Nanobody replacements at the surface of a bacterial DUF559 protein

The binder covers a surface of a bacterial DUF559 domain-containing protein where strands, helices and loops meet, presenting several acidic side chains among hydrophobic and basic ones. The binder is a nanobody of 115 residues. All structures and effects on binding described here are computed predictions, not laboratory measurements.

Target sequence: MRKTKNYFALPFNPELKQRARKLRQAGNLSEVLLWNQIKKKQLLGLDFDRQKIIGNYIVDFYCAELKVALEIDGESHINKAEYDARRDAYLKSLGLTVIHVTDEDVKRNLAGVMVWLEGHVALKK

Starting nanobody: EVQLVESGGGLVQTGDSLRLSCAASGSILNNAQAAWFRQAPGKQRELVARVGVLGGTSYADFAKVRFTISRDTAKQTVYLQMSSLRPEDTAVYYCAVILEGTEYWGQGTQVTVSS

Residues are numbered sequentially along each chain, not by an antibody scheme. In the starting design, CDR1 reaches target Asp73, Thr102 and Trp116. CDR2 extends from target Asp73 and Gly74 past Asp105 to the helix bearing Gly112, Val113 and Trp116, while CDR3 meets target His100 and Lys92.

The first mutant, binder Asn31 to Asp with Leu54 to Phe, is predicted to have much lower affinity than the starting design. Asn31 in CDR1 donates or accepts a hydrogen bond at target Trp116, and Leu54 in CDR2 lies against target Asp105, Gly112 and Val113. The mutant cannot be placed reliably on the target, and the effects of the new charge and the larger ring cannot be separated.

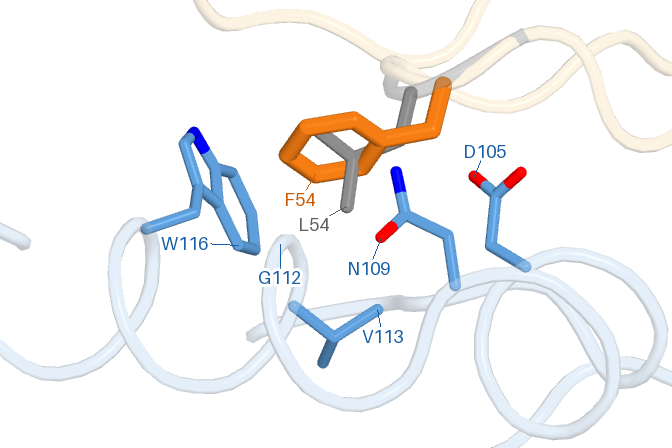
Binder Leu54 to Phe near target Asp105, Gly112, Val113 and Trp116, with the old side chain gray, the new one orange and target residues blue. Throughout, dashed lines are the polar contacts of just the one model drawn; the text follows the consensus of the predictions, so the two can differ.

After binder Gly52 to Phe in CDR2, modelled binding moves sharply downward from the starting design. The glycine only grazes target Thr102 and Asp105, and the mutant has no dependable binding arrangement. There is probably too little room here for an aromatic ring.

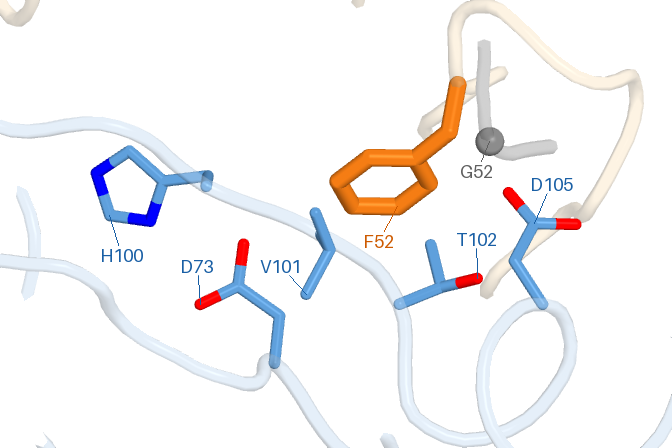
Binder Gly52 to Phe near target Asp73, Thr102 and Asp105.

Gln33 to Tyr in the binder's CDR1 strengthens predicted binding and is carried forward. Tyrosine keeps the glutamine's hydrogen bond to target Asp73 and its contact with Thr102, and adds packing against Asp73 and His100. The ring seems to cover more of these strands while still offering the acid a polar partner. Hydrogen bonds also appear from the binder's Asn30 backbone to target Trp116 and from binder Ser58 to target Glu75.

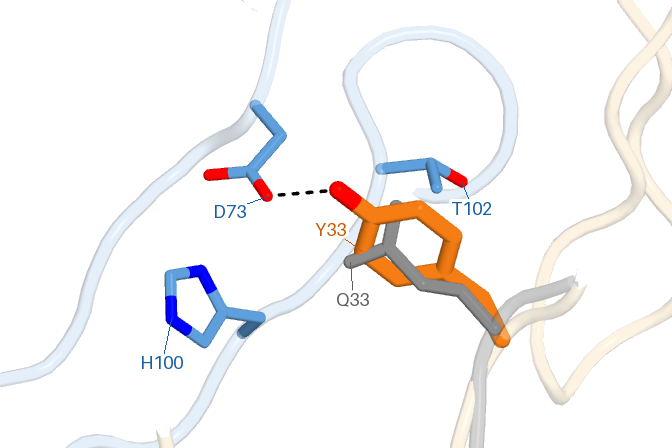
Binder Gln33 to Tyr near target Asp73, His100 and Thr102.

The mutant combining binder Tyr33 to Arg and Ser58 to Tyr should bind far less tightly than the best design so far. It gives up both the ring on the target's strands and the small CDR2 side chain beside target Glu75 and Glu104. Arginine might seem suited to target Asp73, but no reliable complex emerges, and neither replacement can be blamed alone.

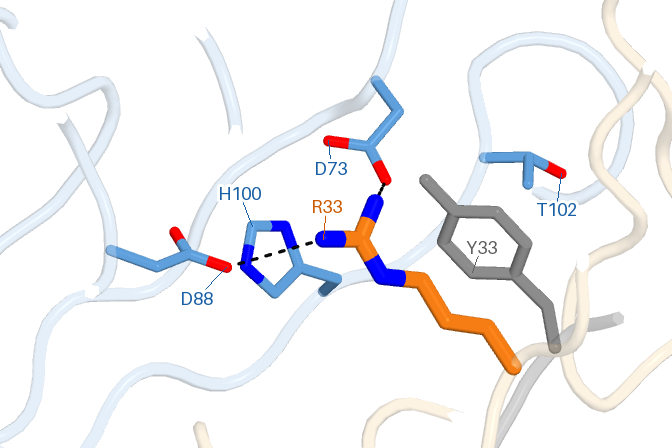
Binder Tyr33 to Arg near target Asp73, Asp88, His100 and Thr102.

With binder Gly56 to Ser in place in CDR2, predicted binding rises, and the replacement is kept. The backbone hydrogen bond to target Asp105 persists, and serine adds a second bond to that residue while resting against both it and Glu104. A small hydroxyl side chain appears well suited to this acidic stretch of helix.

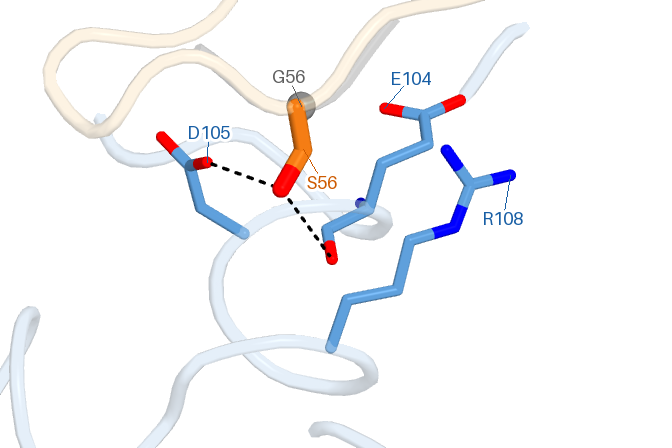
Binder Gly56 to Ser near target Glu104, Asp105 and Arg108.

For binder Ile98 to Lys in CDR3, computed binding goes up, making this the best design so far. Isoleucine simply lies against target His100. Lysine keeps that contact and forms salt bridges with target Asp73 and Asp88, so the gain probably comes from bringing a positive charge within reach of these acids.

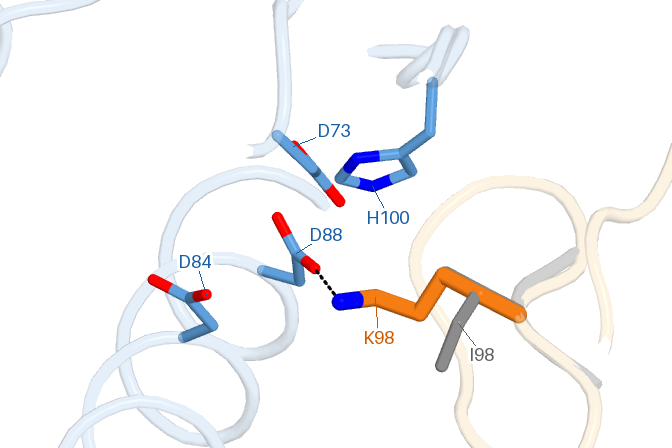
Binder Ile98 to Lys near target Asp73, Asp88 and His100.

The CDR3 mutant with binder Glu100 to Asp and Gly101 to Thr is predicted to enhance affinity, and both replacements are retained. The old residues hardly reach the target. Binder Asp100 now contacts target Thr97, hydrogen bonds to the backbone of target Val98, and bonds through its own backbone to target His100. Binder Thr101 settles against target Asp88 and Lys92. Together these gains apparently outweigh the lost contacts of binder Asn31 with target Trp116 and binder Thr102 with target Lys92.

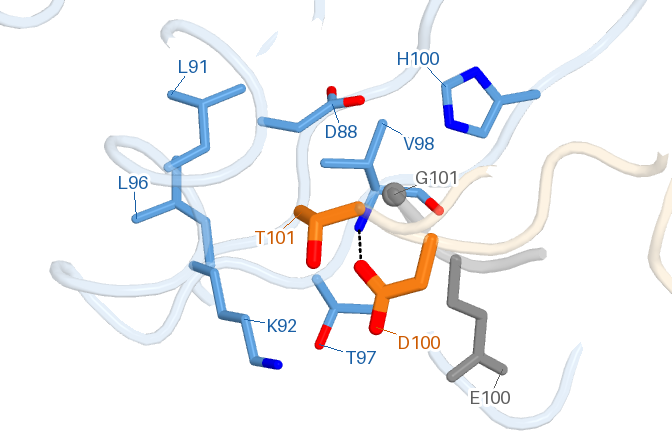
Binder Glu100 to Asp and Gly101 to Thr near target Asp88, Lys92, Thr97, Val98 and His100.

After binder Lys98 to Leu, modelled binding moves far below that of the best design so far. At this stage the lysine pairs with target Asp88 and touches His100. Leucine cannot form the salt bridge, a likely reason for the loss, although the mutant's placement is too uncertain to reveal its contacts.

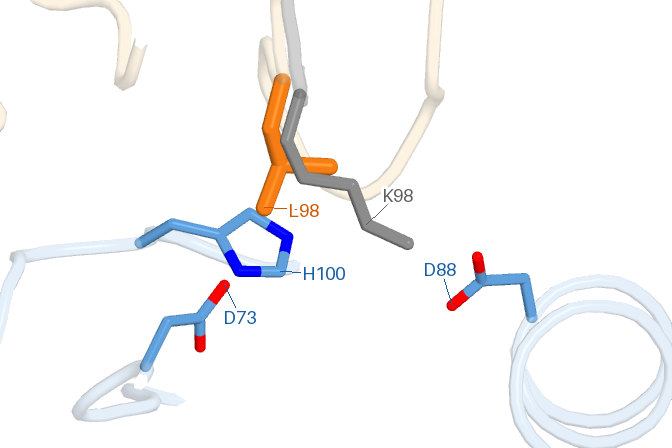
Binder Lys98 to Leu, overlaid on the earlier pose, near target Asp73, Asp88 and His100.

Reverting Tyr33 to Gln in the binder greatly weakens predicted binding. The hydrogen bond to target Asp73 survives, but packing against Asp73 and His100 disappears, and binder Asn30 and Asp100 also lose contacts. Gains elsewhere, including a renewed salt bridge from binder Lys98 to target Asp73, do not compensate. This suggests that tyrosine's advantage lies in its ring.

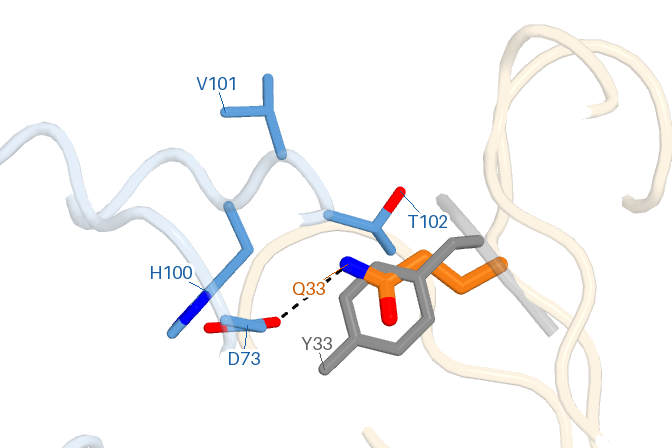
Binder Tyr33 to Gln near target Asp73, His100 and Thr102.

The binder Asp100 to Met mutant is expected to bind much less tightly than the best design so far. Methionine preserves the contact with target Thr97 and the backbone bond to target His100, but loses the hydrogen bond to the backbone of target Val98. Since the earlier glutamate scarcely engaged this strand, both short reach and polarity seem to matter.

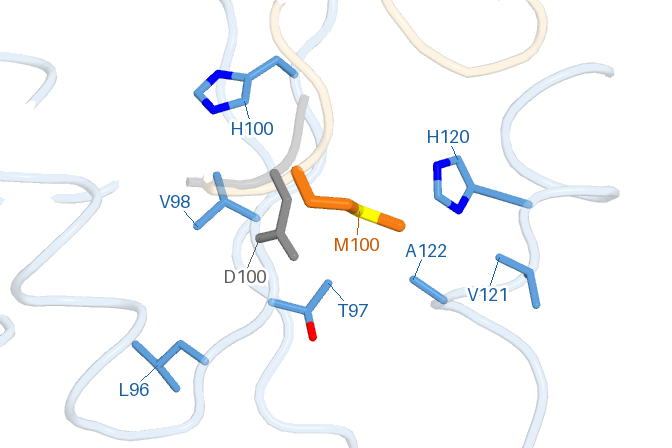
Binder Asp100 to Met near target Thr97, Val98 and His100.

With binder Ser58 to Lys in place, predicted binding stays about level, and serine is retained. Serine by now hydrogen bonds to target Glu104 and lies against it, whereas lysine keeps only the packing and forms no salt bridge. That hydrogen bond appears dispensable, and a positive charge near an acid brings no automatic gain.

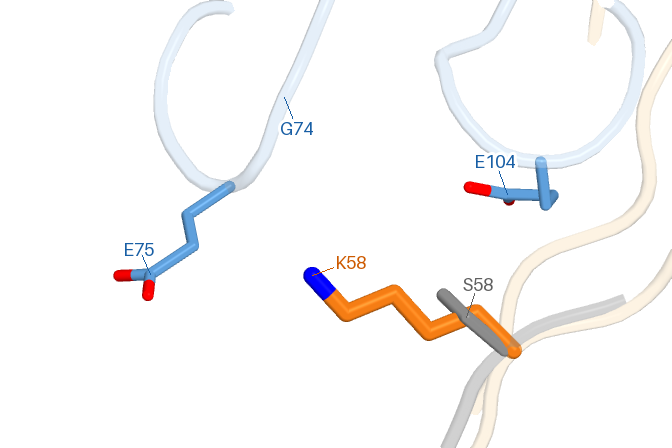
Binder Ser58 to Lys near target Gly74, Glu75 and Glu104.

For binder Leu54 to Gly, computed binding goes down steeply. Leucine sits against target Asp105, Gly112, Val113 and Trp116, and without it no trustworthy complex is obtained. Glycine probably leaves this largely hydrophobic patch uncovered and may also loosen CDR2.

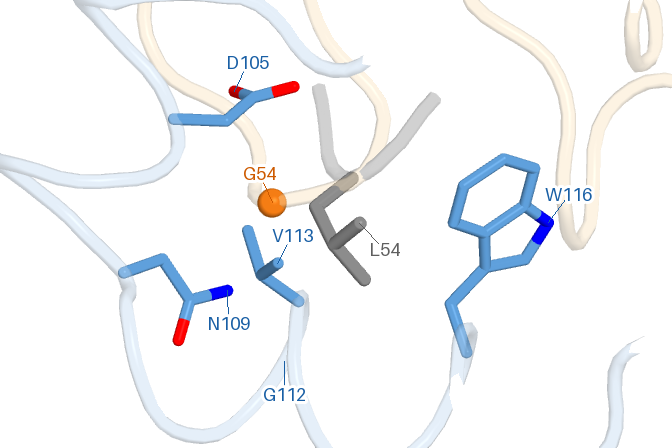
Binder Leu54 to Gly near target Asp105, Gly112, Val113 and Trp116.

The mutant with binder Arg50 to Ser and Ser56 to Gly is predicted to lower affinity greatly. Arg50 in CDR2 bonds to the backbone of target Asp73 and Gly74 and forms a salt bridge with Glu104, whereas serine makes only a hydrogen bond to Asp73. Glycine gives up the side-chain bond to target Asp105. The binder also shifts, losing contacts with target Trp116 and Arg108. Because Ser56 helped on its own earlier, the loss cannot be assigned to position 50 alone.

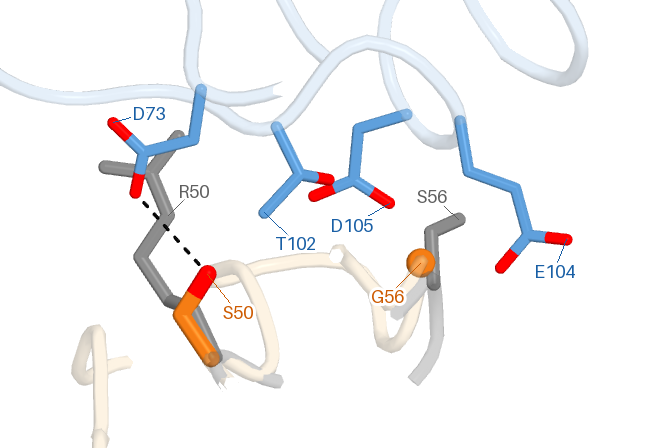
Binder Arg50 to Ser and Ser56 to Gly, with the old binder overlaid on the new pose, near target Asp73, Thr102, Glu104 and Asp105.

After binder Leu54 to Trp, modelled binding moves strongly downward from the best design so far. Tryptophan keeps the backbone bond to target Asp105 and touches Asn109, Gly112 and Trp116, but no longer packs against Asp105 or Val113. The bulky ring seems unable to settle where leucine does, and extra hydrogen bonds from binder Ser56 do not make up for it.

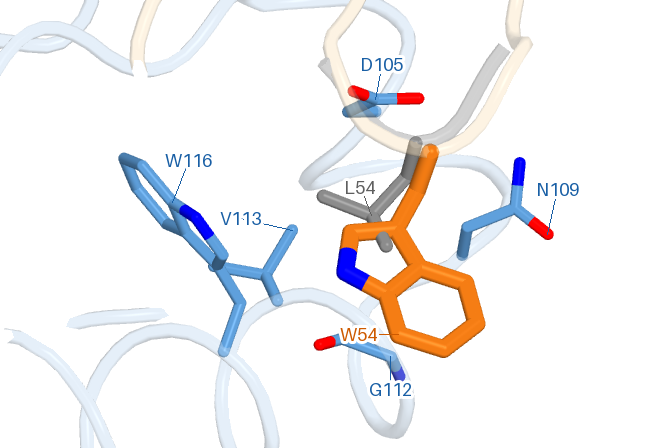
Binder Leu54 to Trp near target Asp105, Asn109, Gly112, Val113 and Trp116.

The mutant pairing binder Lys98 to Glu with Asp100 to Glu is expected to bind far less tightly than the best design so far. No reliable arrangement is found, so its contacts are unknown. The reversed charge may repel target Asp88, and the longer acid may miss the backbone of target Val98, but their shares cannot be separated.

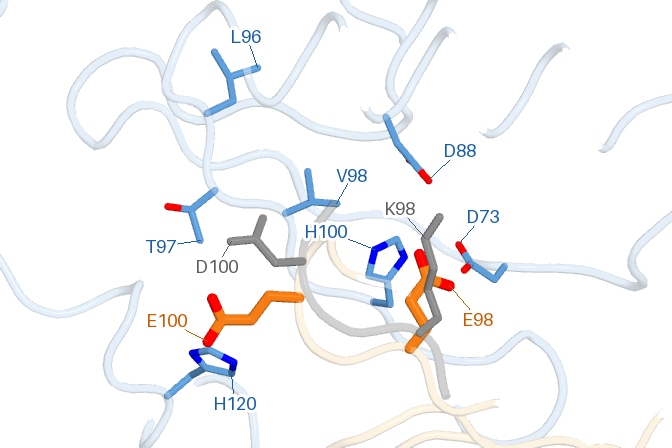
Binder Lys98 to Glu and Asp100 to Glu, overlaid on the earlier pose, near target Asp73, Asp88, Val98 and His100.

With binder Asn31 to Lys in place, predicted binding stays roughly level, and asparagine is retained. It now only brushes target Trp116 and His120, and lysine likewise just skims Trp116. The position appears to lie at the edge of the interface.

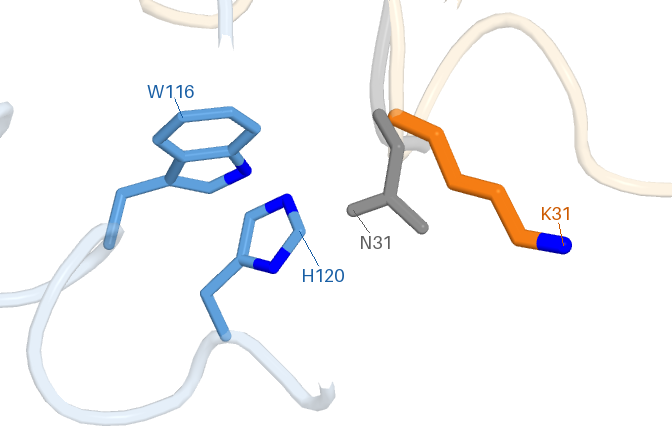
Binder Asn31 to Lys near target Trp116 and His120.

The best design overall carries Gln33 to Tyr, Gly56 to Ser, Ile98 to Lys, Glu100 to Asp and Gly101 to Thr. It is predicted to bind far better than the starting design, and its interface is modelled with confidence.

Final nanobody: EVQLVESGGGLVQTGDSLRLSCAASGSILNNAYAAWFRQAPGKQRELVARVGVLGSTSYADFAKVRFTISRDTAKQTVYLQMSSLRPEDTAVYYCAVKLDTTEYWGQGTQVTVSS

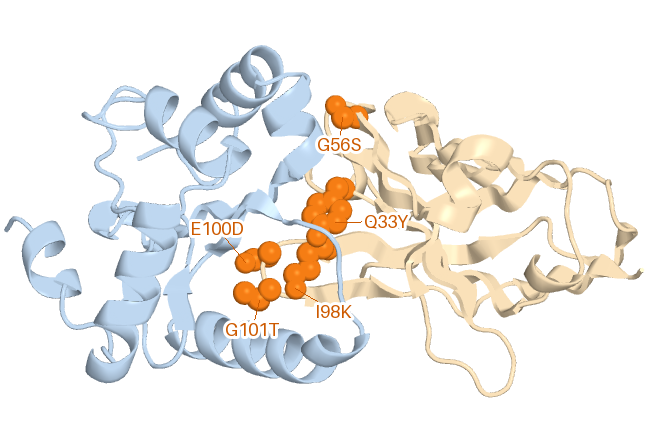
The whole final complex, with the target pale blue, the binder pale orange and side chains that differ from the start as orange spheres.

The predictions favor a binder that engages the target's strands and the neighboring helices together. On the strands, they favor tyrosine at binder position 33, covering target Asp73, His100 and Thr102, and a short aspartate at binder position 100, bonded to the target backbone. Binder Thr101 accompanies that aspartate, though it was never tested alone. Lysine at binder position 98 supplies a positive partner for target Asp88. In CDR2, the favored residues are a medium-sized leucine at 54 for the patch around target Val113 and a serine at 56 for target Asp105, with Arg50 probably worth preserving.

Binder positions 31 and 58 accept lysine without predicted gain. The predictions argue against a bulky ring at binder position 52, glycine or a large aromatic at 54, loss of the ring at 33, loss of the positive charge at 98, and a longer or nonpolar side chain at 100.